Mutating a minibinder against 5-formyltetrahydrofolate cyclo-ligase

The target was 5-formyltetrahydrofolate cyclo-ligase, an enzyme of folate metabolism, from Acetobacteraceae. Its sequence, which may cover only one domain, was: MDPTVNAWRKAQRTQLLGQRQSLSPDDRLRAAEVIGEQLSAIVAANGIVSVGLYWPIKQEISLLAWANELAGERNVVLCLPVVVTPKEPLEYWRWTQGEPLARGIWNIPVPAERDVVLPDLMLAPVVGFDRANYRLGYGGGYFDRTLASLRRRPMVVGIGYAFSALETIFPQTHDIPMDAVLTDTPMPLEQP

The starting design was a 63-residue minibinder with two helices at the interface: MSKEAYEQIERWHEEDMAEVRADMQRELDRNGGKLTARELAYFENEFAKVEQLRQSYLENANR

In silico complex, binder last:
Amino acid sequence: MDPTVNAWRKAQRTQLLGQRQSLSPDDRLRAAEVIGEQLSAIVAANGIVSVGLYWPIKQEISLLAWANELAGERNVVLCLPVVVTPKEPLEYWRWTQGEPLARGIWNIPVPAERDVVLPDLMLAPVVGFDRANYRLGYGGGYFDRTLASLRRRPMVVGIGYAFSALETIFPQTHDIPMDAVLTDTPMPLEQP
Amino acid sequence: MSKEAYEQIERWHEEDMAEVRADMQRELDRNGGKLTARELAYFENEFAKVEQLRQSYLENANR
């Protein structure tokens, strides 16, 4: 990673995480509702039968309620990302809400039992994203490593707030763009 | 479960609780010391999730 780009990305993460902390509960709940509606449309339109969620941390948009409703309505399999070995690609383990969780490597909840699933749709929380759908995450590189390791690529949808949009994150050689980014402010449809 | 494992679970729990408390305090500061019923329910749910995780971690560590 270019050291200048790395320092810039770190500064952007700090600023954007601060903005995320300033959001009211109502704003966060509204974002989850707006994004959940868009996700339900994607799931239906693409015949999605397995969804890779994330456990929300640091005021990330929580899609757990949406996912639970989806699984009940459409027989969609849910799974959560697991760091099995530091600095290696993530695995996704099947998970049904209400089932026991265990401590992951960094106290991130993981399913108590290893049942590996390859998601059709992978939800990726973003700290920021750019116009070319590159993700600014927390800097661990797990997102890109996981996508690079998969024999069959899932549909990858970034989840974030509209204020997290950046002109560019200065994509580097190993960065992999997402297929779409959904925010609390849906894209206007005025451009037919 | 080892003493070290128990203490680490408790440290992470305290960090998670502190984050939810700080989050709630920021909302209280914004609203002049008050929360709406919907906001109160939001934070009650956040605290419940943190405690539920702690219980799951303790249960798994004792298996």

The site had two main patches. One ran from target Gln21 to Leu29 and was largely helical, while the other comprised strand and loop residues between Leu101 and Pro109. Target Trp55 and Gln59 also met the binder. All structures here were modeled, so every effect on binding should be read as a prediction rather than a measurement.

1. Predicted affinity after Asp23Tyr and Leu53Phe stood far below that of the starting design. Binder Asp23 had formed a salt bridge with target Arg28, and Leu53 had rested against target Trp55 and Pro109. The mutant had no reliable binding pose. Lost charge pairing or crowding by the new rings could each have been responsible.

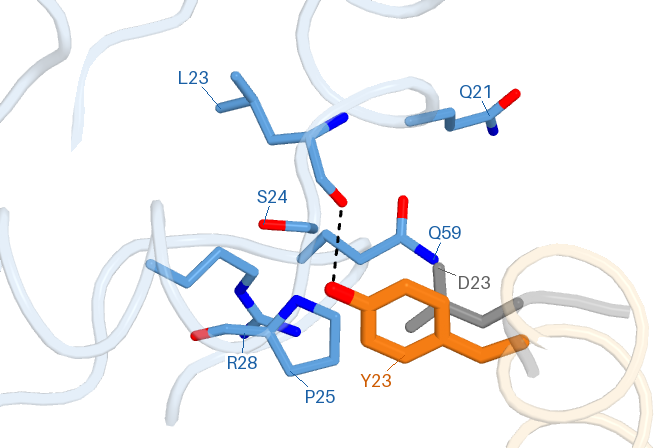
Asp23Tyr is shown near target Leu23, Pro25, Arg28 and Gln59, with the old side chain gray, the new one orange and the target's residues blue. Each close-up shows one of several predicted models, with close polar atoms joined by dashes; only those that persist from model to model count as bonds in the text.

2. The Arg30Lys and Asn60His mutant was expected to bind more tightly than the starting design, and it became the best design so far. Lys30 kept arginine's hydrogen bond to the backbone of target Ser22. His60 still touched target Ala102 but gave up asparagine's hydrogen bond to the Leu101 backbone. These contacts did not explain the gain.

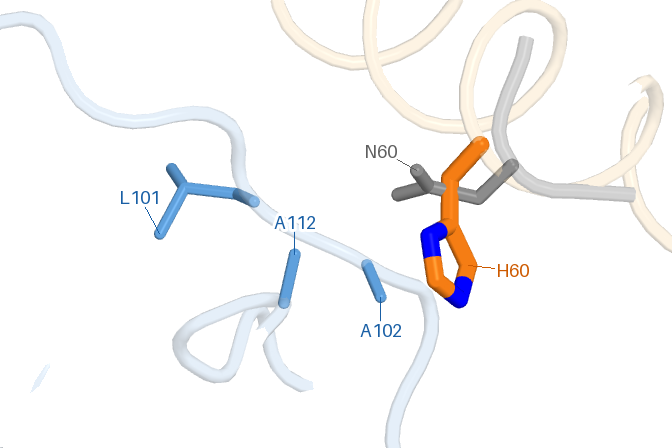
Asn60His is shown with target Leu101, Ala102 and Ala112.

3. Judged against the best design so far, the Arg26Glu and Tyr57Phe mutant's modeled hold on the target was far looser. Binder Arg26 had leaned on target Gln21, and Tyr57 had covered target Ala102, Arg103 and Pro109. With one charge reversed and one hydroxyl removed, the binder could not be placed with confidence.

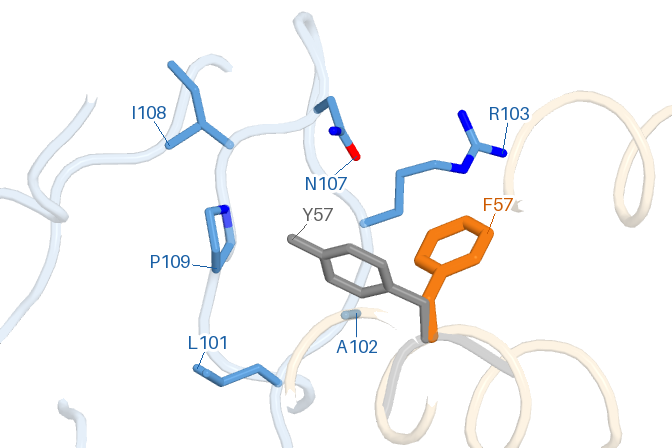
Tyr57Phe, with the mutant overlaid on the earlier design's pose, is shown beside target Ala102, Arg103 and Pro109.

4. Computed affinity after Glu39Asp and Tyr57Phe fell below that of the best design so far. Asp39, like glutamate, touched target Pro25 and left a negative charge near target Asp26. Phe57 kept tyrosine's contacts and added target Leu101. Elsewhere, binder Trp12 gained a hydrogen bond to target Asn107 and binder Asp16 a salt bridge to Arg103, but binder Tyr42 lost its hydrogen bond to Arg28. Since Phe57 was compatible with a pose here, Arg26Glu was the likelier cause of the larger loss in mutant 3.

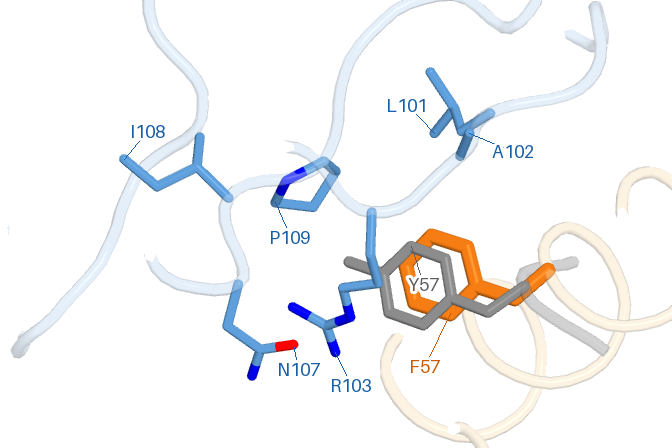
Tyr57Phe is shown among target Leu101, Ala102, Arg103 and Pro109.

5. The mutant combining Glu27Leu, Glu39Tyr, Tyr42Leu and Tyr57Phe was predicted to bind far less tightly than the best design so far, and no dependable pose emerged. Three of the replaced residues, Glu27, Glu39 and Tyr42, had surrounded target Pro25. Leucine at 42 also could not supply tyrosine's hydrogen bond to target Arg28. With four mutations together, none could be singled out.

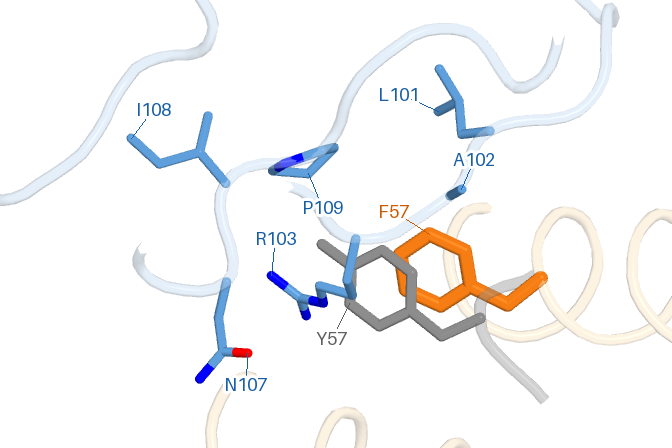
Tyr57Phe is shown against target residues Leu101 to Arg103 and Asn107 to Pro109.

6. Next to the best design so far, the Leu53Trp mutant's computed grip was much weaker. Leucine had touched both target Trp55 and Pro109, whereas tryptophan met only Trp55. Binder Asp16 gained a salt bridge to target Arg103 and Tyr57 reached Leu101, but the hydrogen bond from Tyr42 to target Arg28 disappeared. The large ring probably fitted poorly and shifted the binder, a reading consistent with the Phe53 in mutant 1.

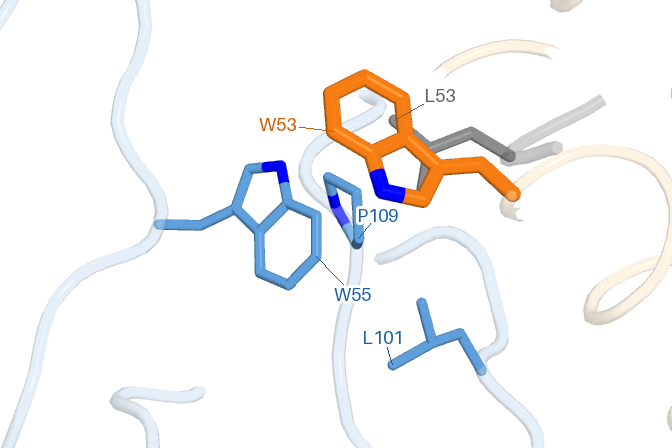
Leu53Trp is shown with target Trp55, Leu101 and Pro109.

7. Modeled affinity after Tyr42Trp and Arg63Ala lay far below that of the best design so far. Binder Tyr42 had packed against target Pro25 and Leu29 while hydrogen bonding to Arg28, and Arg63 had only grazed target Glu113. The binder adopted a different pose, in which neither new residue made a lasting contact. Tyrosine's larger role made its loss the more plausible cause, though this was not tested alone.

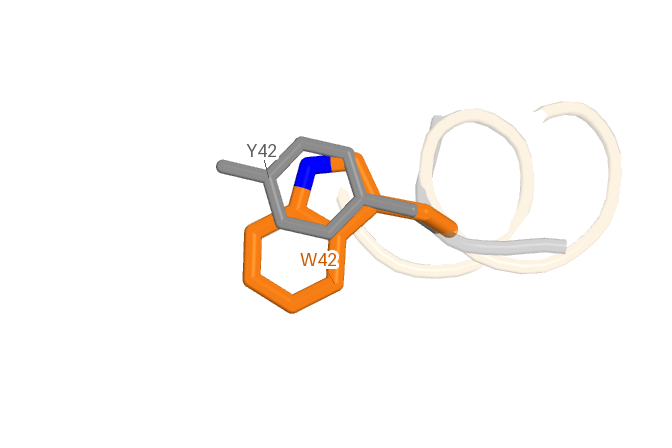
Tyr42Trp is shown with the old binder overlaid on the new pose, where no target residue is near enough to be drawn.

8. The Lys30Ile and Ser56Val mutant was expected to bind much less tightly than the best design so far. In that design, binder Lys30 and Ser56 hydrogen bonded to the backbone of target Ser22 and Leu101, respectively. Neither hydrophobic side chain could offer such a bond, which may be why no convincing pose was found.

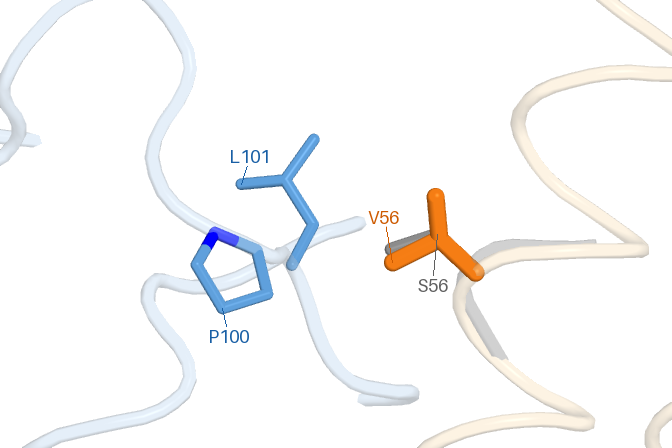
Ser56Val, with the mutant overlaid on the earlier design's pose, is shown beside target Pro100 and Leu101.

9. Compared with the best design so far, the Arg26Gln and Tyr57Trp mutant's predicted hold was far looser, and its pose was uncertain. Glutamine shortened and neutralized the side chain that had met target Gln21. Tryptophan enlarged the ring that had lain on target Ala102, Arg103 and Pro109. Either change might have disturbed the fit.

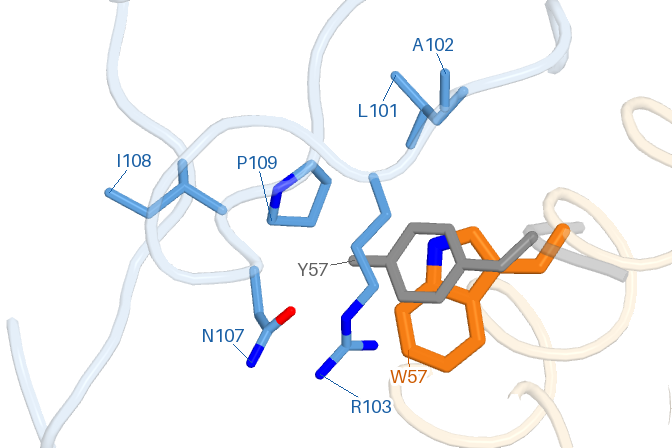
Tyr57Trp is shown near target Ala102, Arg103, Asn107 and Pro109.

10. Predicted affinity after Ala5Glu, Ile9His, Arg26Lys and Phe43Leu stood far below that of the best design so far. Binder Ala5 had made no steady contact and Ile9 had only brushed target Arg103, while Arg26 and Phe43 had packed against target Gln21 and Pro25. The mutant lacked a trustworthy pose. Keeping a positive charge at 26 was not enough in this combination.

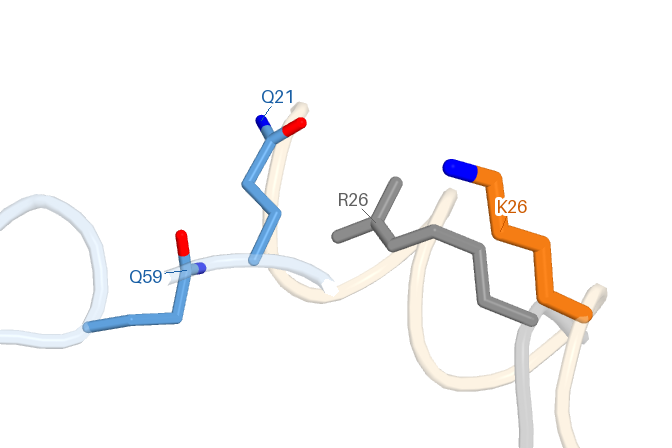
Arg26Lys, with the mutant overlaid on the earlier design's pose, is shown beside target Gln21 and Gln59.

11. The Glu39Ala mutant was predicted to bind more tightly than the best design so far, and it was carried forward. Alanine kept the contact with target Pro25 while removing the negative charge beside target Asp26. Relief of that repulsion was the likely benefit, one that aspartate in mutant 4 could not have provided.

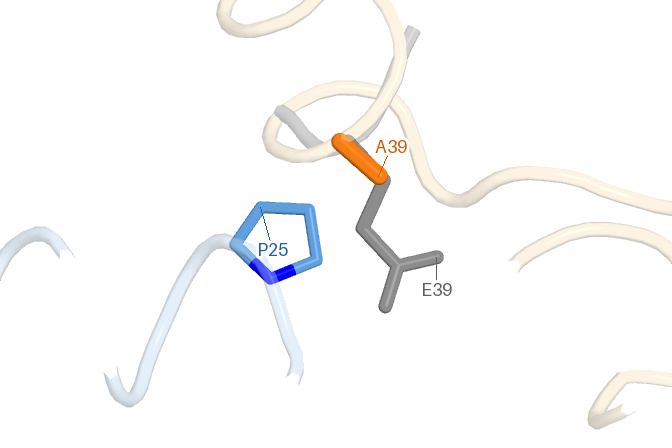
Glu39Ala is shown next to target Pro25.

12. Judged against the best design so far, the Arg26Phe and Ser56Ile mutant's modeled hold was much looser. The mutations replaced the arginine lying on target Gln21 and the serine bonded to the target Leu101 backbone, and no reliable pose remained. As in mutant 8, a hydrophobic, beta-branched residue at 56 may have suited the polar backbone poorly, although Phe26 could equally have been responsible.

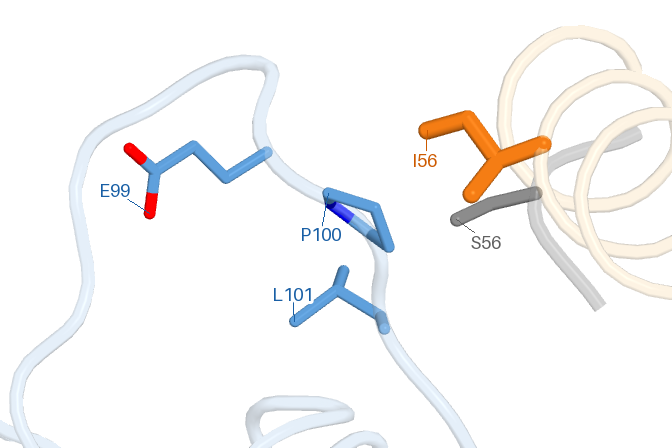
Ser56Ile is shown with target Glu99, Pro100 and Leu101.

13. Computed affinity after His60Asn was about level with that of the best design so far, which was retained. Histidine had packed against target Ala102, whereas the restored asparagine only skimmed Leu101, Ala102 and Ala112. Histidine thus seemed to add little, hinting that the gain in mutant 2 had come from Lys30.

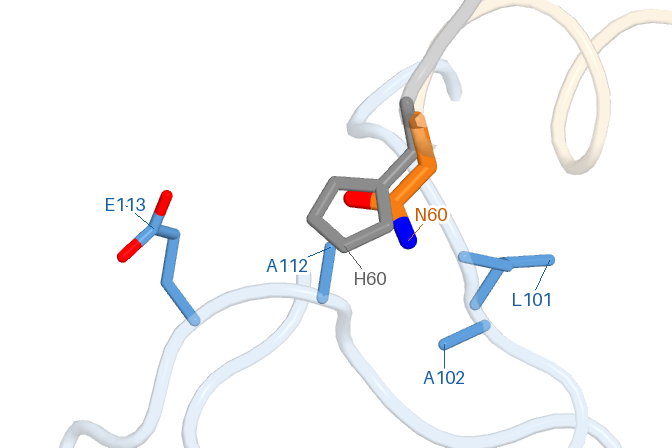
His60Asn is shown with target Leu101, Ala102, Ala112 and Glu113.

14. The Asp23Ser and His60Val mutant was expected to bind far less tightly than the best design so far. Ser23 lost the salt bridge to target Arg28 and made only a faint contact with Gln59. Val60 exchanged packing on target Ala102 for glancing contacts with Pro100, Leu101 and Ala112. Binder Tyr42 also lost its hydrogen bond to Arg28. Stripping that arginine of both partners plausibly mattered most, though valine may have contributed.

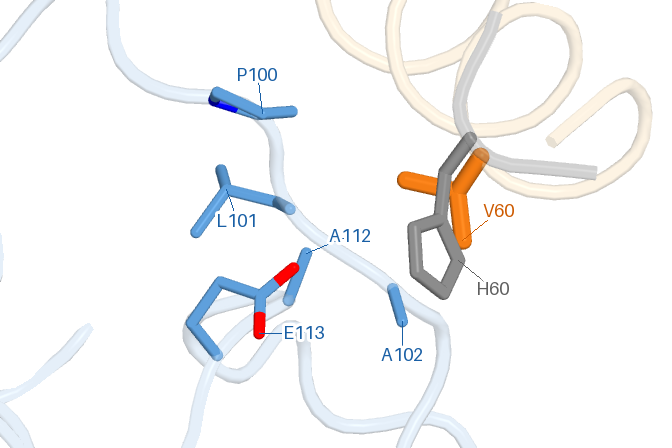
His60Val is shown among target Pro100, Leu101, Ala102 and Ala112.

15. Against the best design so far, the predicted hold of the Glu27Gln, Ser56Gln, Glu59Ala and His60Asn mutant was firmer, and all four mutations were carried forward. Glu27 had touched target Ser24 and Pro25; Gln27 stayed on Pro25 and hydrogen bonded to the target Leu23 backbone, something a charged carboxylate cannot do as a donor. Where serine had made one hydrogen bond, Gln56 packed against target Gly98 and Leu101, bonded to the Glu99 backbone, and formed a main-chain hydrogen bond with Leu101.

Ala59 met target Pro100, where glutamate had made no steady contact. Asn60 left Ala102 for target Pro100, Leu101 and Ala112, and bonded to the Leu101 backbone. Binder Glu15 also gained a salt bridge to target Arg103 and a hydrogen bond to Asn107, while binder Arg63 reached Pro100. The amides appeared well suited to exposed backbone, but the gain belonged to the group, since His60Asn alone had changed little.

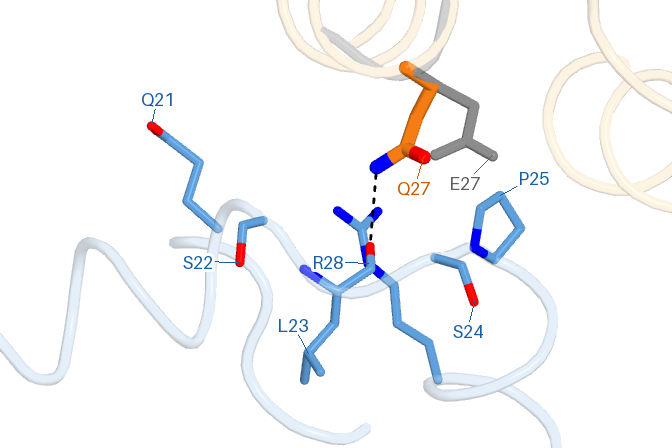
Glu27Gln is shown with target Leu23, Ser24, Pro25 and Arg28.

16. Modeled affinity after Tyr57Trp stood far below that of the best design so far. Tyrosine had packed against target Leu101, Ala102 and Arg103 and hydrogen bonded to Arg103. Tryptophan kept only the packing on Ala102 and Arg103. Binder Glu15 lost its bonds to target Arg103 and Asn107, and binder Gln56 left Gly98. Together with the phenylalanine mutants, this suggested that the position favored both tyrosine's size and its hydroxyl.

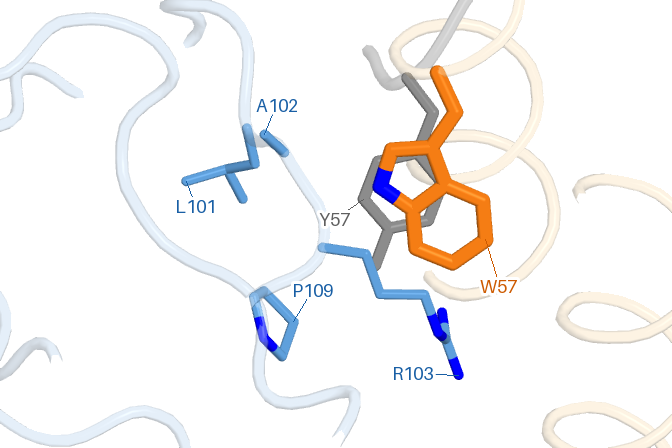
Tyr57Trp is shown with target Leu101, Ala102, Arg103 and Pro109.

17. The Asp23Tyr mutant was predicted to bind far less tightly than the best design so far. Tyrosine traded the salt bridge with target Arg28 for hydrogen bonds to the backbone of target Leu23 and Ser24 and packing on Pro25 and Gln59. Binder Trp12, Glu19 and Arg26 gained hydrogen bonds too. However, Glu15 lost its salt bridge to target Arg103, and Gln56 lost its Gly98 contact and its main-chain bond to Leu101. The new contacts apparently could not make up for these losses, in keeping with mutants 1 and 14, which also lacked Asp23.

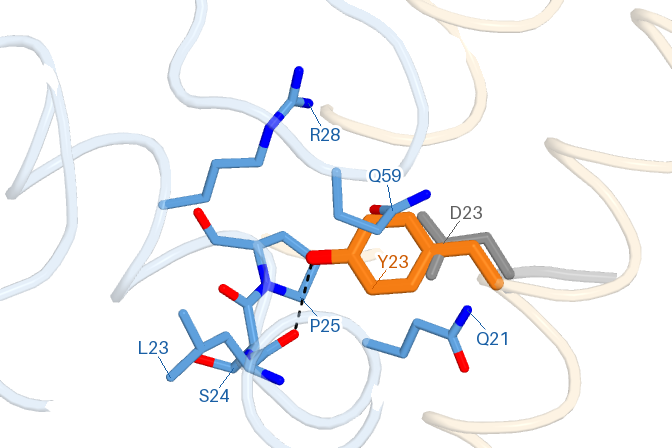
Asp23Tyr is shown with target Leu23, Ser24, Pro25, Arg28 and Gln59.

The best design overall was mutant 15, which had a confidently modeled interface and was predicted to bind far better than the starting design. It carried Glu27Gln, Arg30Lys, Glu39Ala, Ser56Gln and Glu59Ala, with position 60 back at asparagine. Its sequence was: MSKEAYEQIERWHEEDMAEVRADMQRQLDKNGGKLTARALAYFENEFAKVEQLRQQYLANANR

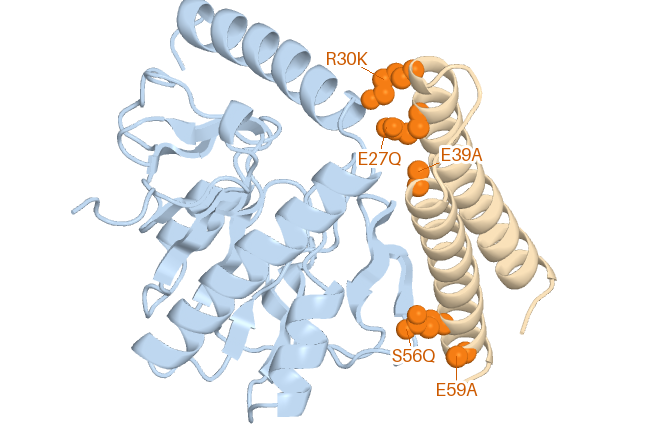
The final complex is shown with the target pale blue, the binder pale orange and the side chains that differ from the start as orange spheres.

At the target's helical patch, the predictions favored aspartate at binder position 23 and tyrosine at 42, both engaging target Arg28. They also favored a small, uncharged residue at 39, beside target Asp26. The best design placed hydrogen bond donors, Gln27 and Lys30, against target backbone, with Phe43 on Pro25 and Arg38 paired with Asp26. Every mutant that replaced binder Arg26 fared much worse, although each carried other mutations.

At the other patch, the predictions favored leucine at binder position 53, against target Trp55 and Pro109, and tyrosine at 57, against Leu101 to Arg103. As a group, amides at 56 and 60 and alanine at 59 suited the target stretch from Gly98 to Leu101, while binder Glu15 and Asp16 paired with target Arg103. The predictions argued against bulkier rings at 53 and 57, losing the charge at 23 and keeping an acid at 39. More tentatively, they disfavored replacing Tyr42 or putting hydrophobic side chains where the target presented polar backbone.